Engineer: The target is gamma-interferon-inducible lysosomal thiol reductase from Caenorhabditis.

Target sequence: MLAIISIASLAALTTAEDLVEVWGIAKCPDTTKFVRRQLLPFYNSFDTFPDDFKLEFHAVPAHGKTVNGTYINHCLHGAAECALNKLQMCSKKYIEQDSLVTIGCIQGKKKYKVRECAESQEGEHLLNDENAYRYHAAPNSAWIPWIQINGVRVQDAEKNLWKRVCELESMAQTEQCKNF

Starting binder: MSLAKLLRKGIAIAMERGDDDAAEKFILFMIGIAMAKKQPNPSDPEARKKYKKLKKKAEKFVKKYLKKQKKKKKKQ

Predicted starting complex, target first:
Amino acid sequence: MLAIISIASLAALTTAEDLVEVWGIAKCPDTTKFVRRQLLPFYNSFDTFPDDFKLEFHAVPAHGKTVNGTYINHCLHGAAECALNKLQMCSKKYIEQDSLVTIGCIQGKKKYKVRECAESQEGEHLLNDENAYRYHAAPNSAWIPWIQINGVRVQDAEKNLWKRVCELESMAQTEQCKNF
Amino acid sequence: MSLAKLLRKGIAIAMERGDDDAAEKFILFMIGIAMAKKQPNPSDPEARKKYKKLKKKAEKFVKKYLKKQKKKKKKQ
């Protein structure tokens, strides 16, 4: 019974939180510019985020399908991009805190040697899940990077992430945001 | 400083210096350790041994990397 009470309390807190979501493509130059100029500097300016704020990155494959029992993704910039996208999503799944640092490091690279999660069916399914989520949460995401704040597209956040996030109730009183 | 913080510092320096080989190794260490920590069978002595060995390898690598980077900074 204690676990049920604790889960309900935590669930209520998380459902009231602010959520910033970024859809990116590992080899997209515009995504790379956003990550280097906006996302990582913003993220790295905080030791921790407030409990009622979340920032999440989603990798975008082009499409995927099952061929002879094996799920395979295709990516806009080829197989090397899918490898990077999978490594980014494996980072998100397994690194409990600060996965954005590894995601940002992977972003825009030519190639990395992938292992375990990223070179397996687990990595392929993580991208498939991201693709399904994108069609649900961001069905009109024609431009990448695509940024939503609390489920609403904020086009301006691509070049003004700091301003748009600091306007949120969860973030406005942080030391990093007080002067915006 | 915890191993997770050391690894994050290592990857930040690797990114700053454009050291793609080091960055790749840090990413693989971070993912591998996180996966090994989440093994569902805590009584499996081989899984525990793999986890401890991986952490030790990662710690040795990052400490050596950070020491090397401090020497390069002094020379500059």

All structures and binding outcomes here are computed predictions, not measurements.

The first step is p.Ile11Leu in the binder's first helix, where isoleucine rests against target Val101, Thr102 and Cys105. What happens?

Analyst: Predicted affinity rises, making this the best design so far. Leu11 touches only target Thr102 in this model, while binder Asp20 gains packing against target Lys109. Moving the side chain's branch away from the backbone may suit the helix, but the contacts alone don't explain the gain.

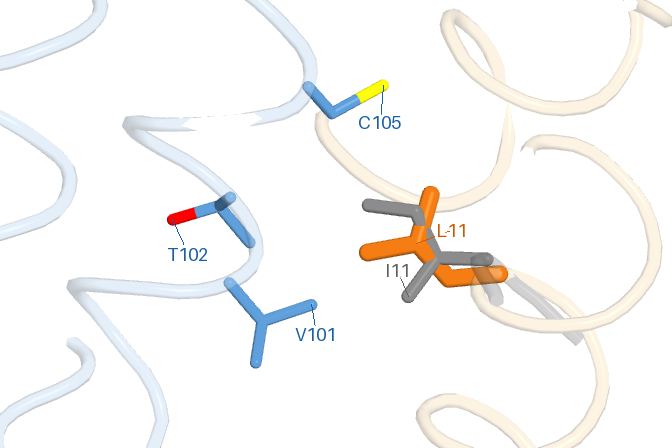
The p.Ile11Leu site, with the old side chain gray, the new one orange, and target Val101, Thr102 and Cys105 blue. Throughout, dashed lines are the polar contacts of just the one model drawn; only those that persist from model to model count as bonds in the text.

Engineer: What about p.Leu11Thr/p.Lys50His? Leu11 meets target Thr102, and Lys50, in the binder's third helix, grazes target Glu116.

Analyst: The pair is inferior by the score and is dropped. Thr11 touches target Val101 and Cys105, and His50 has no stable partner. Binder Met15 and Ala34 gain contacts, while Asp20 and Ile27 lose some. Small, polar threonine may cover this patch less well, though neither mutation is isolated.

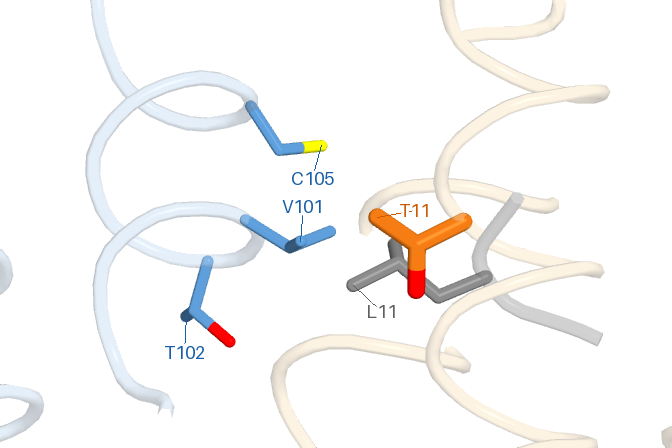
The p.Leu11Thr mutation beside target Val101, Thr102 and Cys105.

Engineer: In the binder's second helix, Asp20 lies against target Lys109 and forms a salt bridge with it. How does p.Asp20Gln fare?

Analyst: It is predicted to weaken binding greatly, so Asp20 stays. The binder can no longer be placed with confidence. Glutamine is longer and neutral, which suggests that the charge pairing matters.

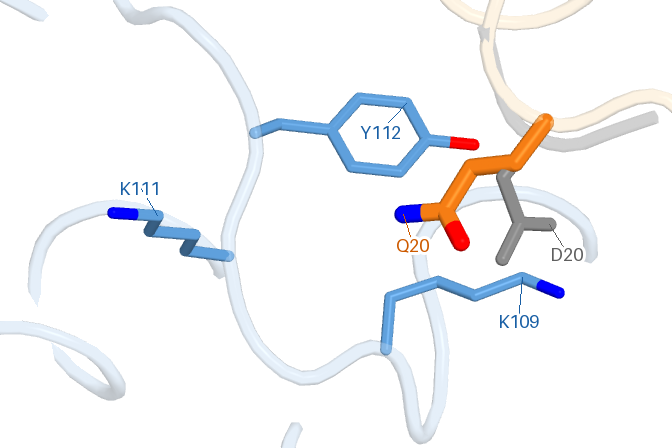
The p.Asp20Gln site with target Lys109, Lys111 and Tyr112.

Engineer: Next is p.Ile31Leu/p.Lys75Ala. Ile31 contacts target Leu87, Ser91 and Ile95, while Lys75 has no lasting contact with the target.

Analyst: This is superior by the score, and both mutations carry forward. Leu31 lies against target Cys90 and Tyr94, and binder Ala34 gains target Ile95, although binder Asp20 and Ile27 lose some packing. Leucine's shape may fit this target helix better, but a contribution from Ala75 cannot be excluded.

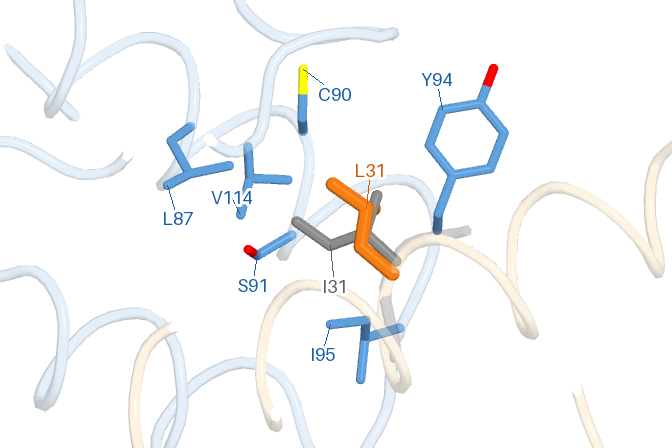
The p.Ile31Leu mutation among target Leu87, Cys90, Ser91, Tyr94, Ile95 and Val114.

Engineer: Binder Ala23 only brushes target Cys105 and Tyr112. What does p.Ala23Val do?

Analyst: Predicted affinity falls, and alanine is retained. Valine makes the same marginal contacts, while binder Leu11 loses target Val101 and Thr102, and binder Ile27 loses target Cys105. The added bulk may nudge its neighbours out of position.

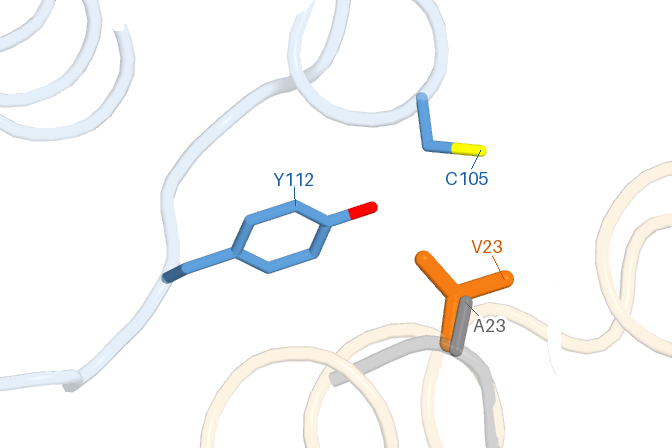
The p.Ala23Val site with target Cys105 and Tyr112.

Engineer: And p.Leu31Arg/p.Ala34His? Leu31 sits against target Cys90 and Tyr94, and Ala34 against target Tyr94 and Ile95.

Analyst: That variant is far inferior by the score and is set aside. No reliable bound arrangement emerges. A charge on a largely nonpolar surface could be responsible, as could a ring where only a methyl group sat.

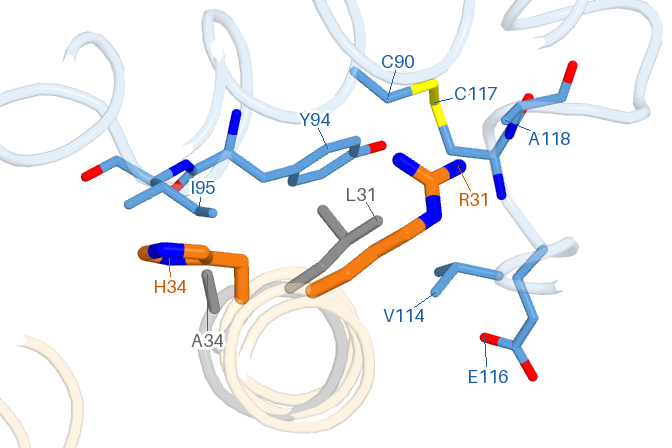
The p.Leu31Arg/p.Ala34His variant laid onto the earlier design's pose, near target Cys90, Tyr94 and Ile95.

Engineer: Consider p.Glu24Arg/p.Ala34Pro. Glu24 leans on target Tyr112 and hydrogen-bonds to the backbone of target Lys113. Ala34 touches target Tyr94 and Ile95.

Analyst: Predicted affinity falls steeply, so neither is kept. The complex is too uncertain to assign contacts. Proline lacks the backbone hydrogen that a helix needs and may distort the binder, but this step cannot separate that from the charge reversal.

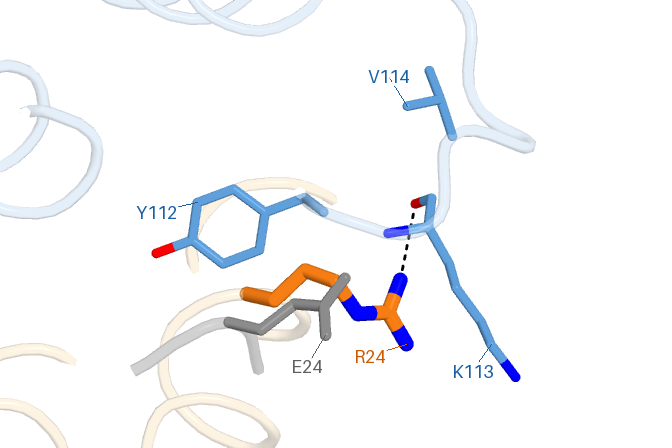
The p.Glu24Arg mutation beside target Tyr112, Lys113 and Val114.

Engineer: What if that same glutamate, with its contacts to target Tyr112 and Lys113, changes through p.Glu24Gln?

Analyst: Predicted affinity is about level, and the best design so far stands. Gln24 keeps the backbone hydrogen bond and packs against target Lys113 in place of Tyr112. The negative charge appears dispensable here.

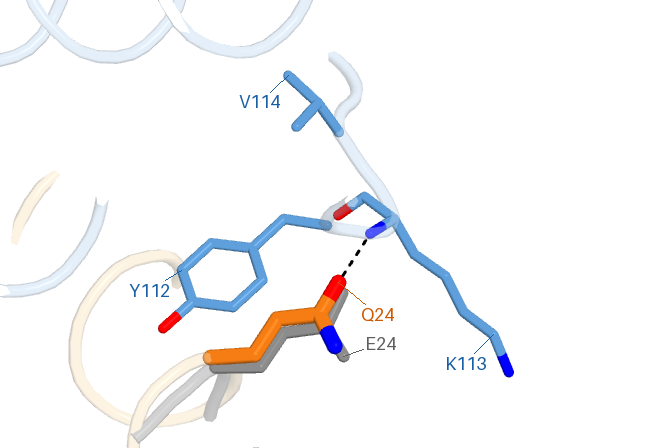
The p.Glu24Gln site with target Tyr112, Lys113 and Val114.

Engineer: How about p.Asp20Phe/p.Met35Gly? Asp20 pairs with target Lys109, and Met35 lies across target Tyr94, Glu116 and Cys117.

Analyst: Together they are predicted to weaken binding severely and are discarded. There is no trustworthy pose to inspect. Phenylalanine cannot form the salt bridge, while glycine removes a packing side chain and tends to loosen helices, so either could be to blame.

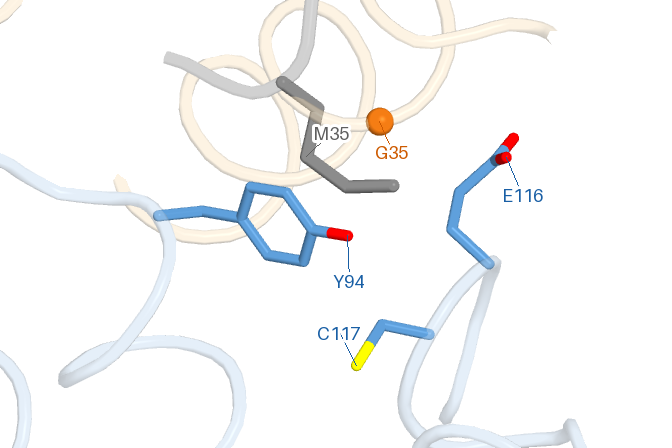
The p.Met35Gly mutation near target Tyr94, Glu116 and Cys117.

Engineer: Now take p.Glu24Arg alone, again replacing the glutamate that meets target Tyr112 and the Lys113 backbone.

Analyst: It is roughly equal by the score, so Glu24 remains. Arg24 touches target Tyr112 without the hydrogen bond, suggesting that neither that bond nor the charge is essential. This points to proline as the likely problem in p.Glu24Arg/p.Ala34Pro.

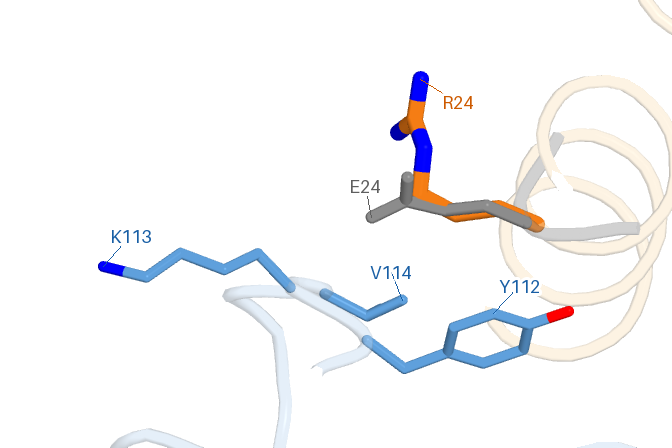
The p.Glu24Arg site with target Tyr112, Lys113 and Val114.

Engineer: The next step is p.Arg8Leu/p.Ala34Leu. Arg8 contacts target Tyr43 and Val101 and forms a salt bridge with target Asp98. Ala34 sits on target Tyr94 and Ile95.

Analyst: Predicted affinity falls sharply, and the pair is rejected. The binder's placement becomes uncertain. Leu8 cannot supply the charge, and Leu34 may crowd a close approach between helices, but their effects cannot be told apart.

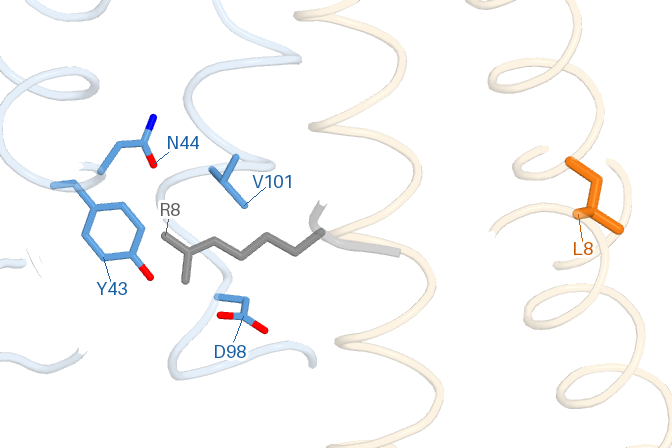
The p.Arg8Leu site, with the variant laid onto the earlier design's pose, near target Tyr43, Asn44, Asp98 and Val101.

Engineer: Binder Met15 touches target Cys105. What comes of p.Met15Leu?

Analyst: By the score it is far inferior, so methionine stays. Leu15 still reaches target Cys105, but binder Leu11 loses target Thr102 and binder Met30 loses target Ile95. Methionine's flexible, unbranched chain may let both helices settle, though these modest changes don't fully explain so large a drop.

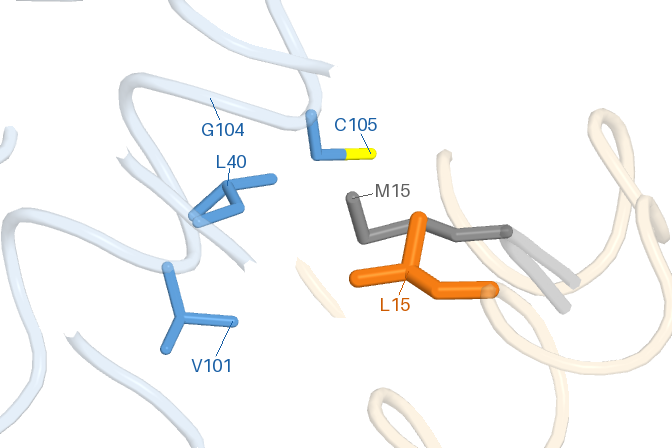
The p.Met15Leu mutation among target Leu40, Val101, Gly104 and Cys105.

Engineer: And p.Asp20Pro/p.Ala34Ile? Asp20 bridges to target Lys109, and Ala34 meets target Tyr94 and Ile95.

Analyst: This is predicted to weaken binding markedly and is not carried forward. No dependable complex is modelled. Losing the salt bridge might suffice, judging by p.Asp20Gln, and bulky isoleucine could add crowding.

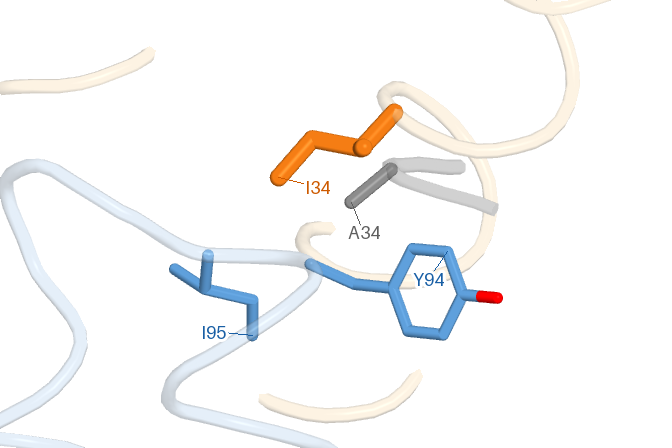
The p.Ala34Ile site with target Tyr94 and Ile95.

Engineer: In the best design so far, Leu11 contacts target Val101, Thr102 and Cys105. How does p.Leu11Tyr compare?

Analyst: Predicted affinity falls a long way, leaving leucine in place. The prediction settles on no convincing pose. Tyrosine's rigid ring and hydroxyl are probably too much for a space that accommodates a medium aliphatic side chain.

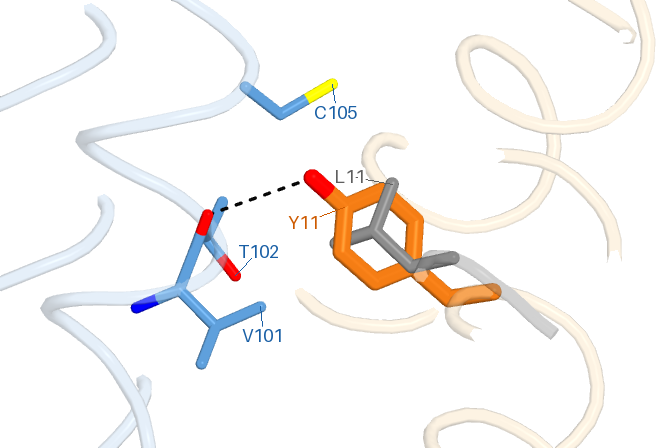
The p.Leu11Tyr mutation beside target Val101, Thr102 and Cys105.

Engineer: What about p.Leu31Asp, where leucine rests on target Cys90 and Tyr94?

Analyst: It is greatly inferior by the score, and Leu31 is kept. New contacts cannot be read reliably. Burying a carboxylate means stripping away its water, which is probably costly here, and a similar penalty could apply to the earlier arginine at this position.

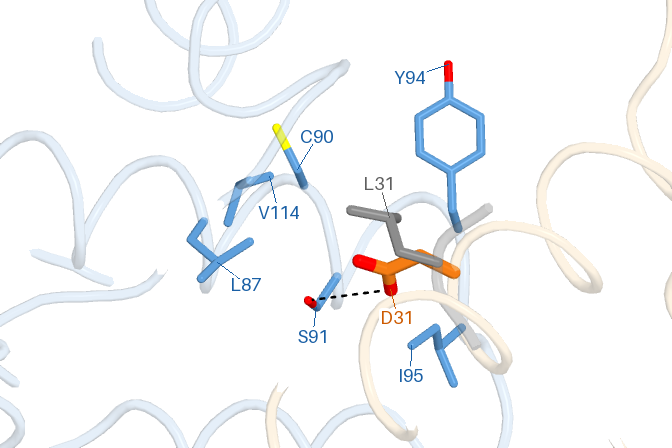
The p.Leu31Asp site among target Leu87, Cys90, Ser91, Tyr94, Ile95 and Val114.

Engineer: Ala12, in the binder's first helix, has no consistent target partner. What does p.Ala12Asn do?

Analyst: It is predicted to strengthen binding and becomes the best design so far. Asn12 hydrogen-bonds to target Asn44. Its amide probably extends the interface to a polar group that alanine cannot engage.

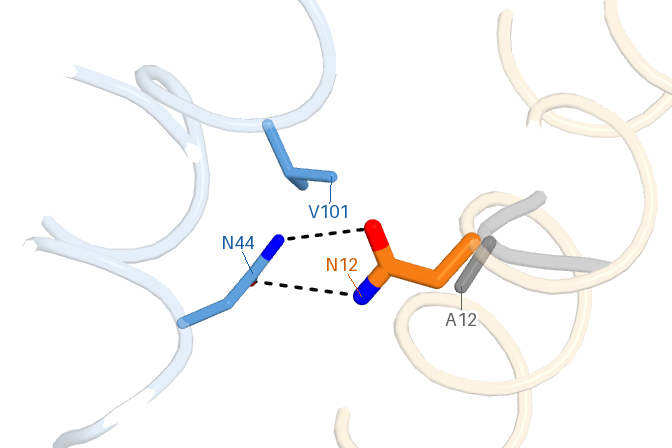
The p.Ala12Asn mutation near target Asn44 and Val101.

Engineer: Which design is best overall?

Analyst: The one carrying p.Ile11Leu/p.Ala12Asn/p.Ile31Leu/p.Lys75Ala. It is far superior to the start by the score, and its interface is confidently predicted.

Final sequence: MSLAKLLRKGLNIAMERGDDDAAEKFILFMLGIAMAKKQPNPSDPEARKKYKKLKKKAEKFVKKYLKKQKKKKKAQ

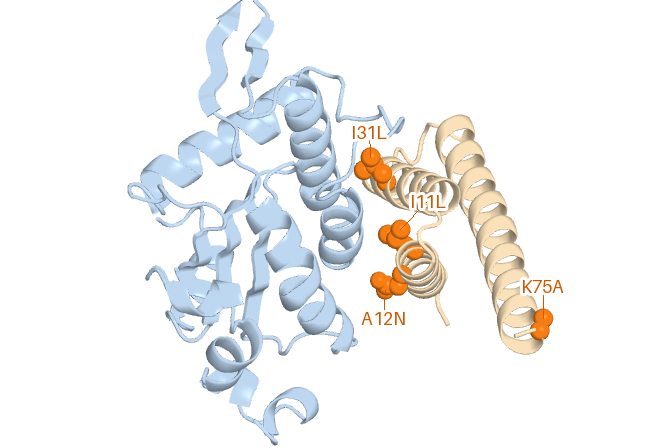
The whole final complex, with the target pale blue, the binder pale orange, and side chains that differ from the start as orange spheres.

Engineer: So what does this target want from a binder?

Analyst: The predictions favor a nonpolar face on two helices, flanked by polar partners. Binder Leu11 and flexible Met15 cover the target patch of Val101, Thr102 and Cys105, while binder Leu31, Ala34 and Met35 gather around target Tyr94. Binder Ile27, Leu28 and Met30 add packing, though no step tests them.

Around that face, the models favor binder Asp20 opposite target Lys109 and binder Asn12 opposite target Asn44. Binder Arg8 pairs with target Asp98 and hydrogen-bonds to target Tyr43, Asn44 and the Phe46 backbone, and binder Lys38 pairs with target Glu96, but neither is tested alone. Binder position 24 accepts glutamate, glutamine or arginine.

On the binder, the predictions argue against losing the acid at 20, putting a charge at 31, or using tyrosine at 11, leucine at 15 or valine at 23. Alanine looks safest at 34, although its bulkier replacements and proline all come paired with another mutation.